# Mutating a nanobody against 3-oxoadipate CoA-transferase subunit A

The target is subunit A of a bacterial 3-oxoadipate CoA-transferase.

Target sequence: MKDKTCANVEEALRGVESGAVIFVGGFGGSGIPARLLAGLLAKRDVNDLTLINNNAGAGETSFLALVACGRVSRIVCSYPRMPGNDVIRQRVQAGSLAVEVMPQGTLVERIRAGGAGMGPFYSPTGYGTPLAEGRETRVFGGRGYVLEQPLRADFAFIRAHRADPLGNLVYRRAQRNFGPVMCMAARSTIVEVDEIVPSGALDPDTIVTPSLFVHRLLGNPQ

Starting nanobody, numbered sequentially along the chain: QVQLQESGGGLVQPGGSLRLSCAASGRISSSDQVSWFRQAPGKEREFVAVAISGGIFTFYADSVQGRFTVSRDDAKNTVYLQMNSLKPEDTAVYYCAIIKLGGTPSNKHYWGQGTQVTVSA

The two are predicted to dock like this:
Amino acid sequence: MKDKTCANVEEALRGVESGAVIFVGGFGGSGIPARLLAGLLAKRDVNDLTLINNNAGAGETSFLALVACGRVSRIVCSYPRMPGNDVIRQRVQAGSLAVEVMPQGTLVERIRAGGAGMGPFYSPTGYGTPLAEGRETRVFGGRGYVLEQPLRADFAFIRAHRADPLGNLVYRRAQRNFGPVMCMAARSTIVEVDEIVPSGALDPDTIVTPSLFVHRLLGNPQ
Amino acid sequence: QVQLQESGGGLVQPGGSLRLSCAASGRISSSDQVSWFRQAPGKEREFVAVAISGGIFTFYADSVQGRFTVSRDDAKNTVYLQMNSLKPEDTAVYYCAIIKLGGTPSNKHYWGQGTQVTVSA
Repeated sequence: MKDKTCANVEEALRGVESGAVIFVGGFGGSGIPARLLAGLLAKRDVNDLTLINNNAGAGETSFLALVACGRVSRIVCSYPRMPGNDVIRQRVQAGSLAVEVMPQGTLVERIRAGGAGMGPFYSPTGYGTPLAEGRETRVFGGRGYVLEQPLRADFAFIRAHRADPLGNLVYRRAQRNFGPVMCMAARSTIVEVDEIVPSGALDPDTIVTPSLFVHRLLGNPQ
Repeated sequence: QVQLQESGGGLVQPGGSLRLSCAASGRISSSDQVSWFRQAPGKEREFVAVAISGGIFTFYADSVQGRFTVSRDDAKNTVYLQMNSLKPEDTAVYYCAIIKLGGTPSNKHYWGQGTQVTVSA
């Protein structure tokens, strides 16, 4: 059995390099992996990042600093107009940041398809609107659909409430959000947890993300 | 490979209007970021407008807010800049720019050759 606990944030972020595509957990201001983001900010030579987060970081300090210093080249989100997004607007205006915006349901389903190993799929969302312009569309049974691509990432940065050393995760309330689907769709999932408990201490019926989808854990300092 | 060609520039009096067009040689997807920039003689290139998500989200430089409107017709592979209430300080070469997104981890930036806009009595 493999203990996935990392001694520090530097170990947790090993292999995160320039050009990385990273799912960042959280919804609104809830469940954002702030310690992993601060660690990423501290890796000063890492740039050309793609960050995928529903709320474009939701004003989290390290996320915004990564954007402000020009180390993020692409954001994928569904809600680009959150408090603190003046930094994002400024980088777009400088021509150094691209922002891809899609409906929240489309974002979730693209990630889910990526986690399932699926290829492109048809979705009715956005058909007949500017979102469908220049996109492949089809009509099935009298209903219009837009062709969507799955989303995968090199890493997922996730916050969870509790984990055992194997990487079984329990989320706290709204922390859950995009975490489970992002864990499934990333090559390497890195989780910061509020508490690591001994093997066998988690109630099996409360585990939301099984250890199969978790590769590294970063516990809180005591 | 995408080639961009701007048109619709010219000489106009203060207070007048122009509509710039940018024709793309390849498909523009709604996911692509479309921008206008301008450069006056002796100055650095500056941001004018951007359209994201098929044009659902737009942002403008403060100097043109309320006077300029960016739009896109992705089915025709064409981007527009409607310029109203033109002022002498709007005199510049206007460039269309597209960042291809979706499906690839690296962004591809494409720039047009520019079209001259001159606002003078």

Nothing here is measured in a laboratory: both the structures and the effects of mutations are computed predictions.

Design 1. Leucine 101 to valine shortens a binder CDR3 side chain that rests on target Ala98 and Glu100. Predicted affinity is about the same, so the starting nanobody remains the baseline. Valine leans on target Arg74 instead, suggesting that one contact can replace another here.

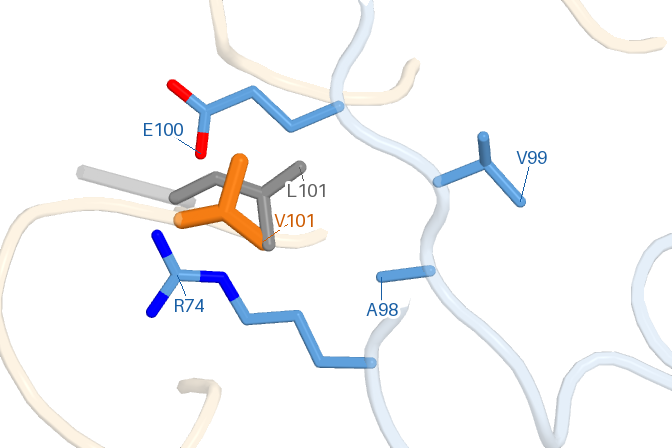
Leucine 101 to valine, with the old side chain gray, the new one orange, and target Arg74, Ala98, Val99 and Glu100 blue. The close-ups each come from a single predicted structure, whose polar contacts are dashed; some don't hold up in repeat predictions, and the text doesn't count them.

Design 2. Serine 31 to glycine removes a CDR1 side chain lying against target Glu100. The calculation is indifferent. Glycine only grazes the glutamate, so the serine contact probably contributes little.

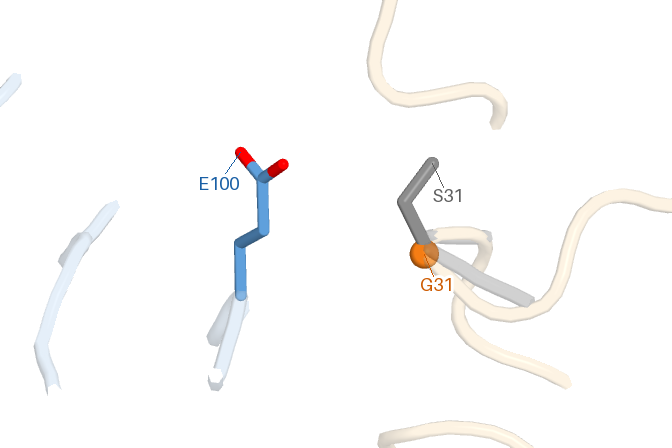
Serine 31 to glycine, beside target Glu100.

Design 3. Histidine 109 to threonine alters a CDR3 residue that brushes target Gly95. The predicted effect is neutral. Threonine makes no lasting contact, while the backbone of binder Gly102 gains a hydrogen bond to target Arg110, with no evident net benefit.

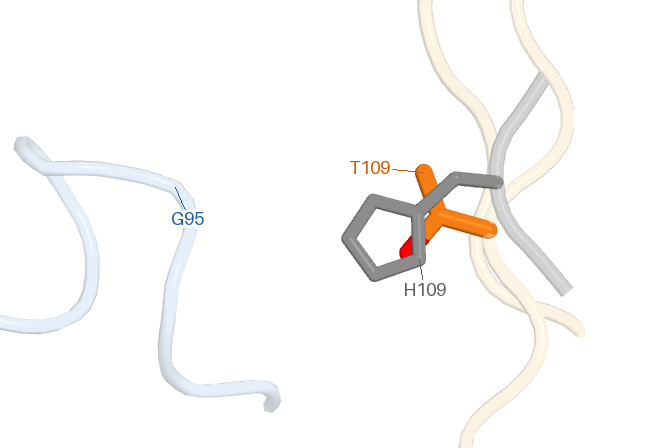
Histidine 109 to threonine, beside target Gly95.

Design 4. Glycine 102 to serine adds a small side chain where CDR3 skims target Arg74 and Glu100. Predicted affinity hardly moves. Serine finds no steady partner, which may explain why.

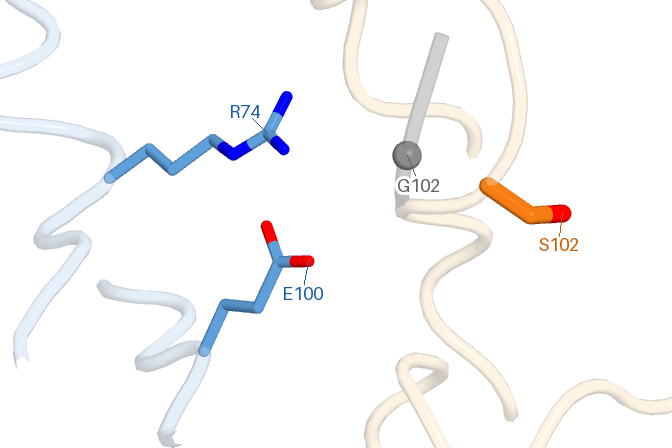
Glycine 102 to serine, near target Arg74 and Glu100.

Design 5. Phenylalanine 57 to tyrosine adds a hydroxyl to a CDR2 ring that sits against target Pro80 and Val101. The mutation is expected neither to help nor to hurt. Tyrosine keeps both contacts and also reaches target Arg81, an addition apparently worth little.

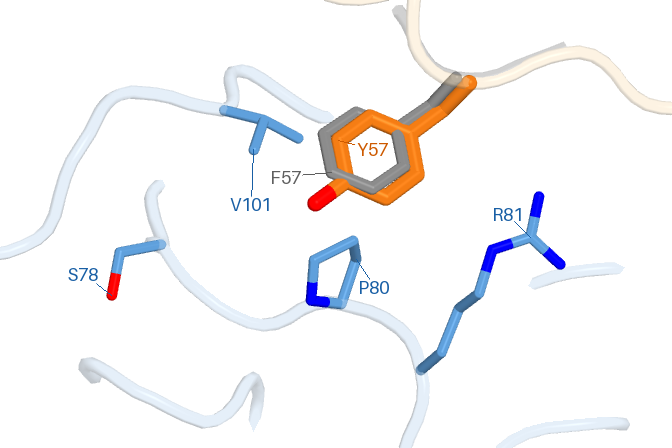
Phenylalanine 57 to tyrosine, near target Pro80, Arg81 and Val101.

Design 6. Valine 50 to serine is combined with glycine 102 to leucine. The valine, in CDR2, meets target Val92, and the glycine lightly touches target Arg74 and Glu100. The pair is strongly disfavored by the calculation. No reliable binding arrangement emerges, so new contacts cannot be read. Serine may give up a useful hydrophobic contact, or leucine may crowd CDR3, but the two effects cannot be separated.

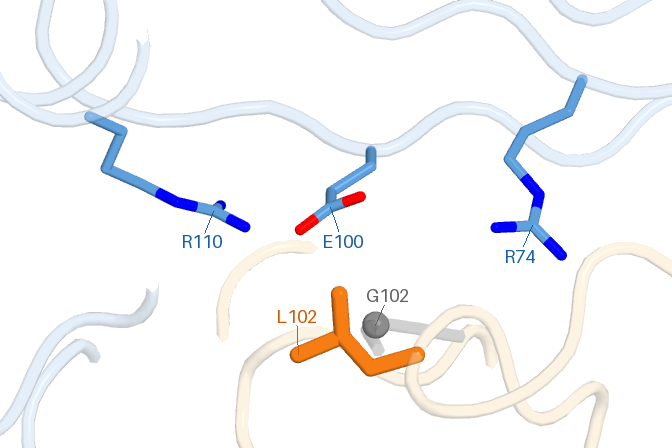
Glycine 102 to leucine, near target Arg74, Glu100 and Arg110.

Design 7. Serine 30 to asparagine accompanies isoleucine 56 to asparagine. Both original residues touch target Leu131. The serine also hydrogen-bonds to that leucine's backbone and pairs its own backbone with that of target Glu133. Predicted affinity is far lower, and the nanobody can no longer be placed with confidence. Disturbing both sides of the grip on Leu131 is a plausible cause, though neither mutation can be blamed alone.

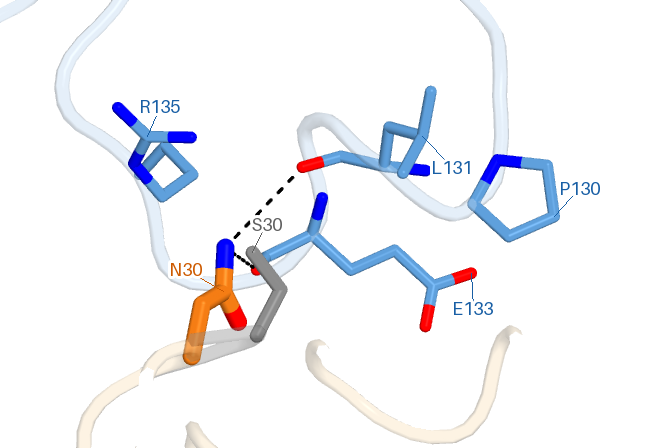
Serine 30 to asparagine, near target Pro130, Leu131, Glu133 and Arg135.

Design 8. Threonine 58 to glutamine changes a CDR2 residue with no persistent target contact. The prediction is essentially unchanged. Glutamine is likewise unengaged, and the salt bridge from binder Asp62 to target Arg89 disappears, suggesting that this bridge is dispensable.

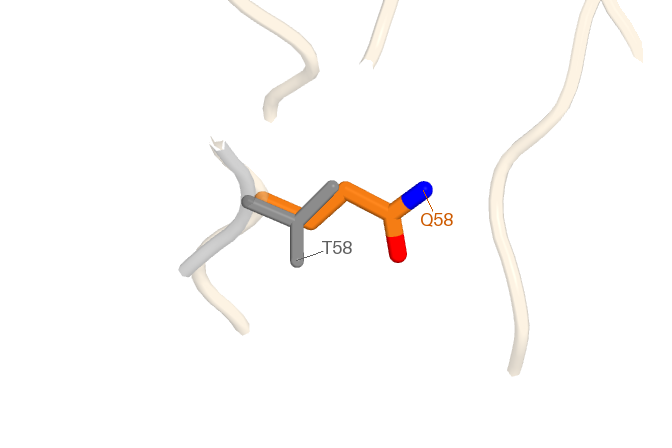
Threonine 58 to glutamine, with no target residue close enough to draw.

Design 9. Serine 30 to aspartate puts a charge in place of the hydroxyl bonded to the backbone of target Leu131. The predicted effect is negative, and the starting nanobody is still the baseline. The modelled placement is too uncertain to show contacts. A likely reason is that a carboxylate cannot donate a hydrogen bond to a backbone carbonyl, and nearby target Glu133 may also repel it.

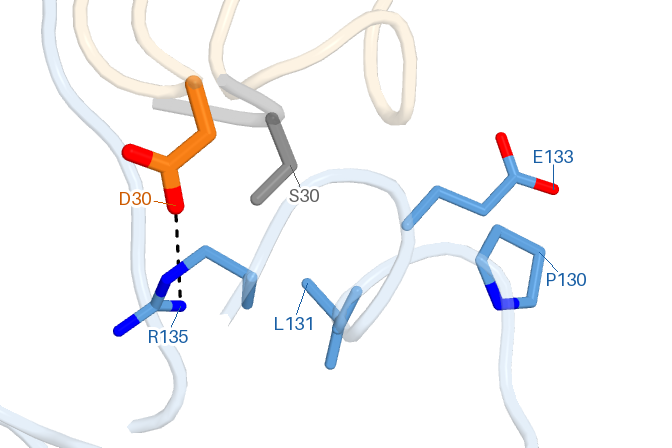
Serine 30 to aspartate, near target Pro130, Leu131, Glu133 and Arg135.

Design 10. Serine 31 to arginine brings a long, positive side chain to the position touching target Glu100. It is predicted to stabilize the complex and becomes the baseline. Arginine forms salt bridges with target Glu100 and Glu148 and lies against Met102 and Arg135. These gains seem to outweigh the nearby positive charges of target Arg110 and Arg135. Neither serine nor glycine offers such reach or charge pairing.

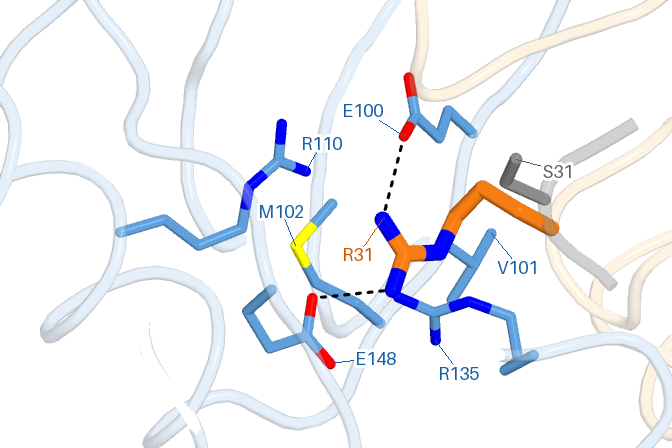
Serine 31 to arginine, among target Glu100, Met102, Arg110, Arg135 and Glu148.

Design 11. Serine 30 to glutamate places a longer acid at the residue bonded to target Leu131 and Glu133. Predicted affinity is lower, so serine stays. Glutamate forms a salt bridge with target Arg135, but the nanobody shifts and both of the serine's hydrogen bonds vanish. Together with aspartate, this suggests that a close fit to the target backbone matters more here than a new ion pair.

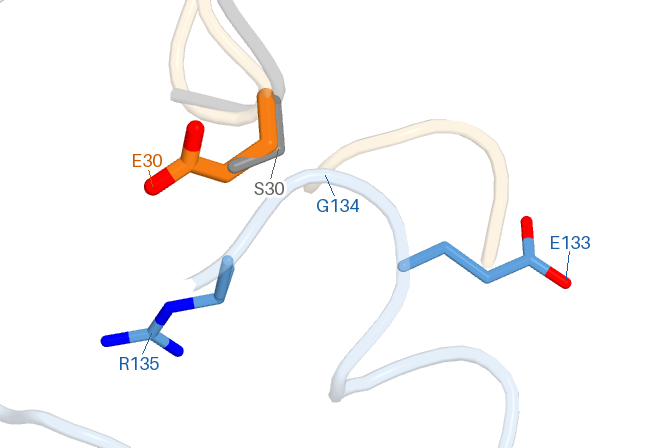
Serine 30 to glutamate, with the old binder laid onto the new pose, near target Glu133, Gly134 and Arg135.

Design 12. Phenylalanine 57 to leucine trades the ring on target Pro80 and Val101 for a smaller aliphatic group. The calculation favors the mutation, which joins the baseline. Leucine keeps the Pro80 contact, binder Phe59 settles against target Val92, and binder Asp62 bridges to target Arg89, although some contacts with target Glu100 and Val101 lapse. Since tyrosine and phenylalanine behave alike, shedding the ring may let neighboring binder residues seat better.

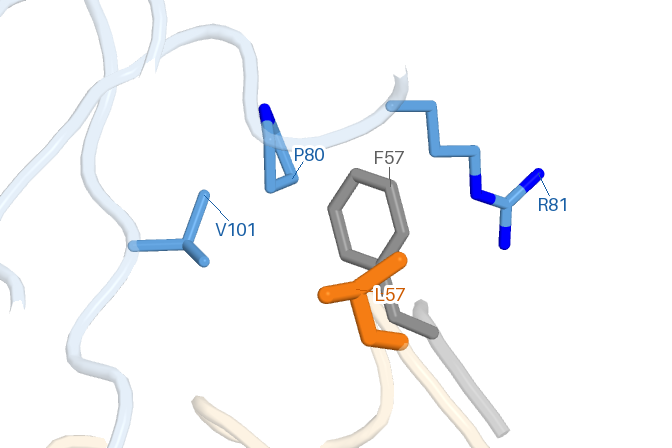
Phenylalanine 57 to leucine, near target Pro80, Arg81 and Val101.

Design 13. Arginine 27 to glutamine removes a CDR1 charge resting on target Gly134. Predicted affinity holds level, and arginine is kept. Glutamine scarcely reaches the glycine, so this contact appears to be minor.

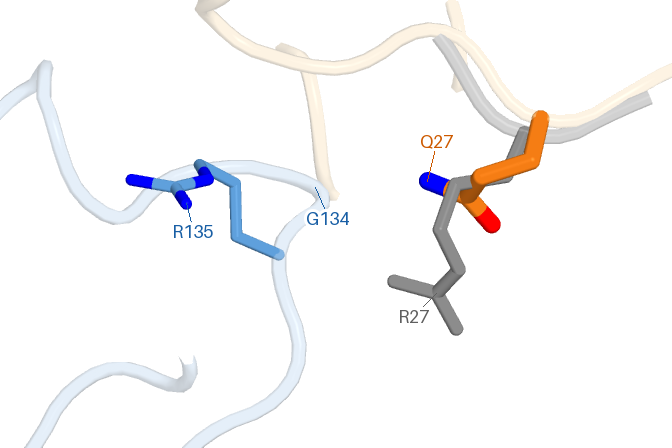
Arginine 27 to glutamine, near target Gly134 and Arg135.

Design 14. Isoleucine 52 to tyrosine enlarges a CDR2 side chain that touches target Val99. The mutation is predicted to destabilize the complex greatly. Tyrosine reaches both target Val99 and Val101, but binder Gln33 loses its hydrogen bond to the backbone of target Leu97, and binder Ser29 and Ser53 lose packing contacts. The bulky ring probably wedges the neighboring surfaces apart.

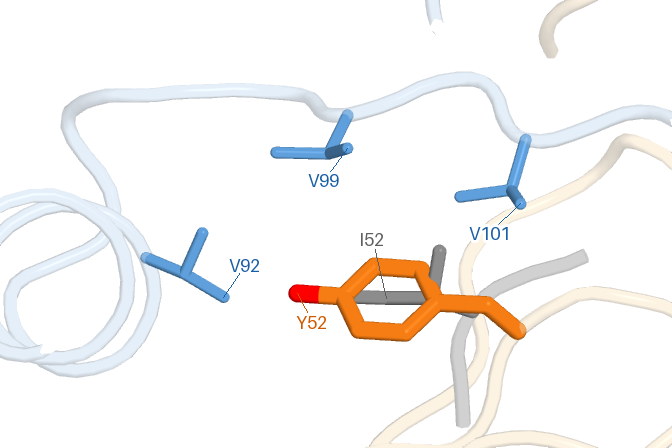
Isoleucine 52 to tyrosine, near target Val92, Val99 and Val101.

Design 15. Glycine 103 to aspartate adds an acid at a CDR3 position with no regular target contact. The predicted effect is positive, and the mutation is carried forward. Aspartate forms a salt bridge with target Arg110 and touches Gln149, while binder Arg31 loses its bridge to target Glu148. The acid may help by offsetting the positive charge gathered around binder Arg31.

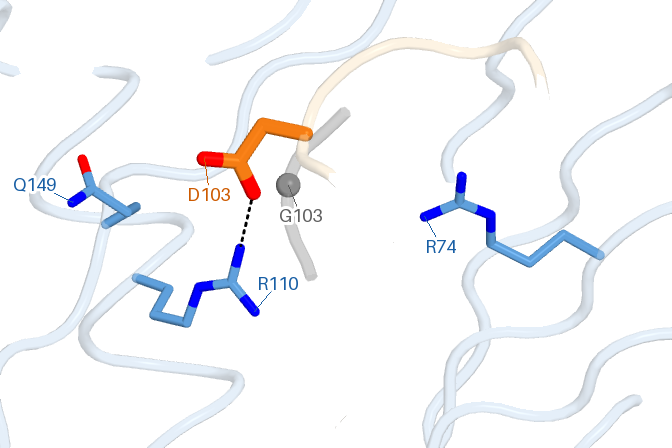
Glycine 103 to aspartate, near target Arg74, Arg110 and Gln149.

Design 16. Leucine 101 to phenylalanine is paired with serine 106 to proline, both in CDR3. The leucine contacts target Arg74, Ala98 and Glu100, while the serine just reaches Arg74. Predicted affinity is higher, and both mutations enter the baseline. Phenylalanine lies against target Arg74, proline against Ser73 and Arg74, and binder Asn107 gains a hydrogen bond to the backbone of target Ser96. Binder Asp103, however, loses its salt bridge. An aromatic ring suits an arginine neighbor and proline may stiffen the loop, but neither mutation is tested alone.

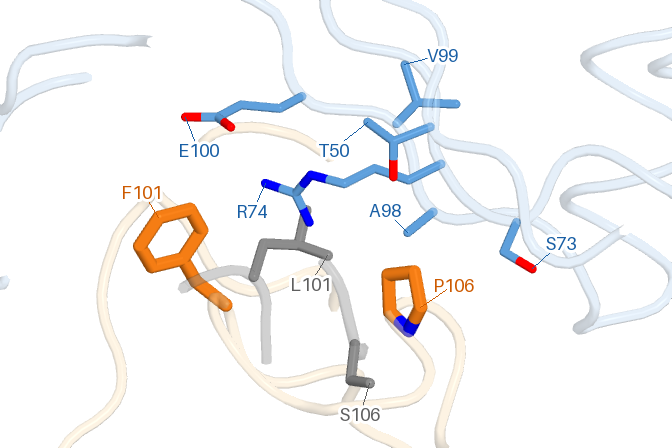
Leucine 101 to phenylalanine and serine 106 to proline, near target Ser73, Arg74, Ala98 and Glu100.

Design 17. Isoleucine 56 to valine comes with glycine 102 to glutamate. The isoleucine rests on target Leu131, and the glycine now has no stable contact. The pair is expected to hurt binding and is not kept. Valine touches target Val101 instead of Leu131, glutamate finds no partner, and binder His109 loses a hydrogen bond to the backbone of target Gly95. Binder Phe101 gains contacts, evidently too little to compensate. The cost could lie in releasing Leu131, in reshaping CDR3, or in both.

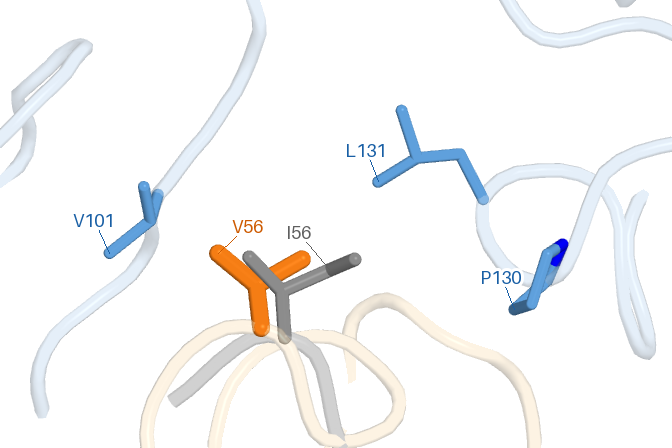
Isoleucine 56 to valine, near target Val101, Pro130 and Leu131.

The best overall is design 16, with a confidently modelled interface and a predicted affinity far above that of the start. It carries serine 31 to arginine, phenylalanine 57 to leucine, leucine 101 to phenylalanine, glycine 103 to aspartate and serine 106 to proline.

Final sequence: QVQLQESGGGLVQPGGSLRLSCAASGRISSRDQVSWFRQAPGKEREFVAVAISGGILTFYADSVQGRFTVSRDDAKNTVYLQMNSLKPEDTAVYYCAIIKFGDTPPNKHYWGQGTQVTVSA

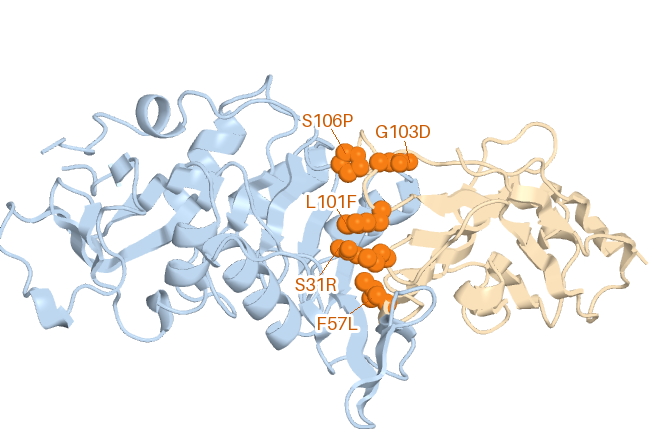
The final complex, with the target pale blue, the binder pale orange, and side chains that differ from the start as orange spheres.

Against this target, the predictions favor a binder that hydrogen-bonds to exposed backbone and covers nonpolar patches with moderately sized side chains. Binder Ser30 bonds to the target loop at Leu131 and Glu133, while binder Gln33 and Ser53, never varied here, follow the target backbone from Leu97 to Val101. Binder Val50, Ile52, Ile56 and Leu57 cover target Val92, Val99, Leu131 and Pro80, respectively. The case for aliphatic residues is direct at 52 and 57, but rests on paired mutations at 50 and 56.

The calculations also favor arginine at binder position 31, facing target Glu100, and phenylalanine 101 together with proline 106 beside target Arg74. Aspartate is favored at 103, although its salt bridge does not persist in the final model. They disfavor acids at binder position 30 and tyrosine at 52 and, less certainly, polar residues at 50 and 56 or large ones at 102. An added contact is not expected to help when it costs the existing fit to the target's backbone.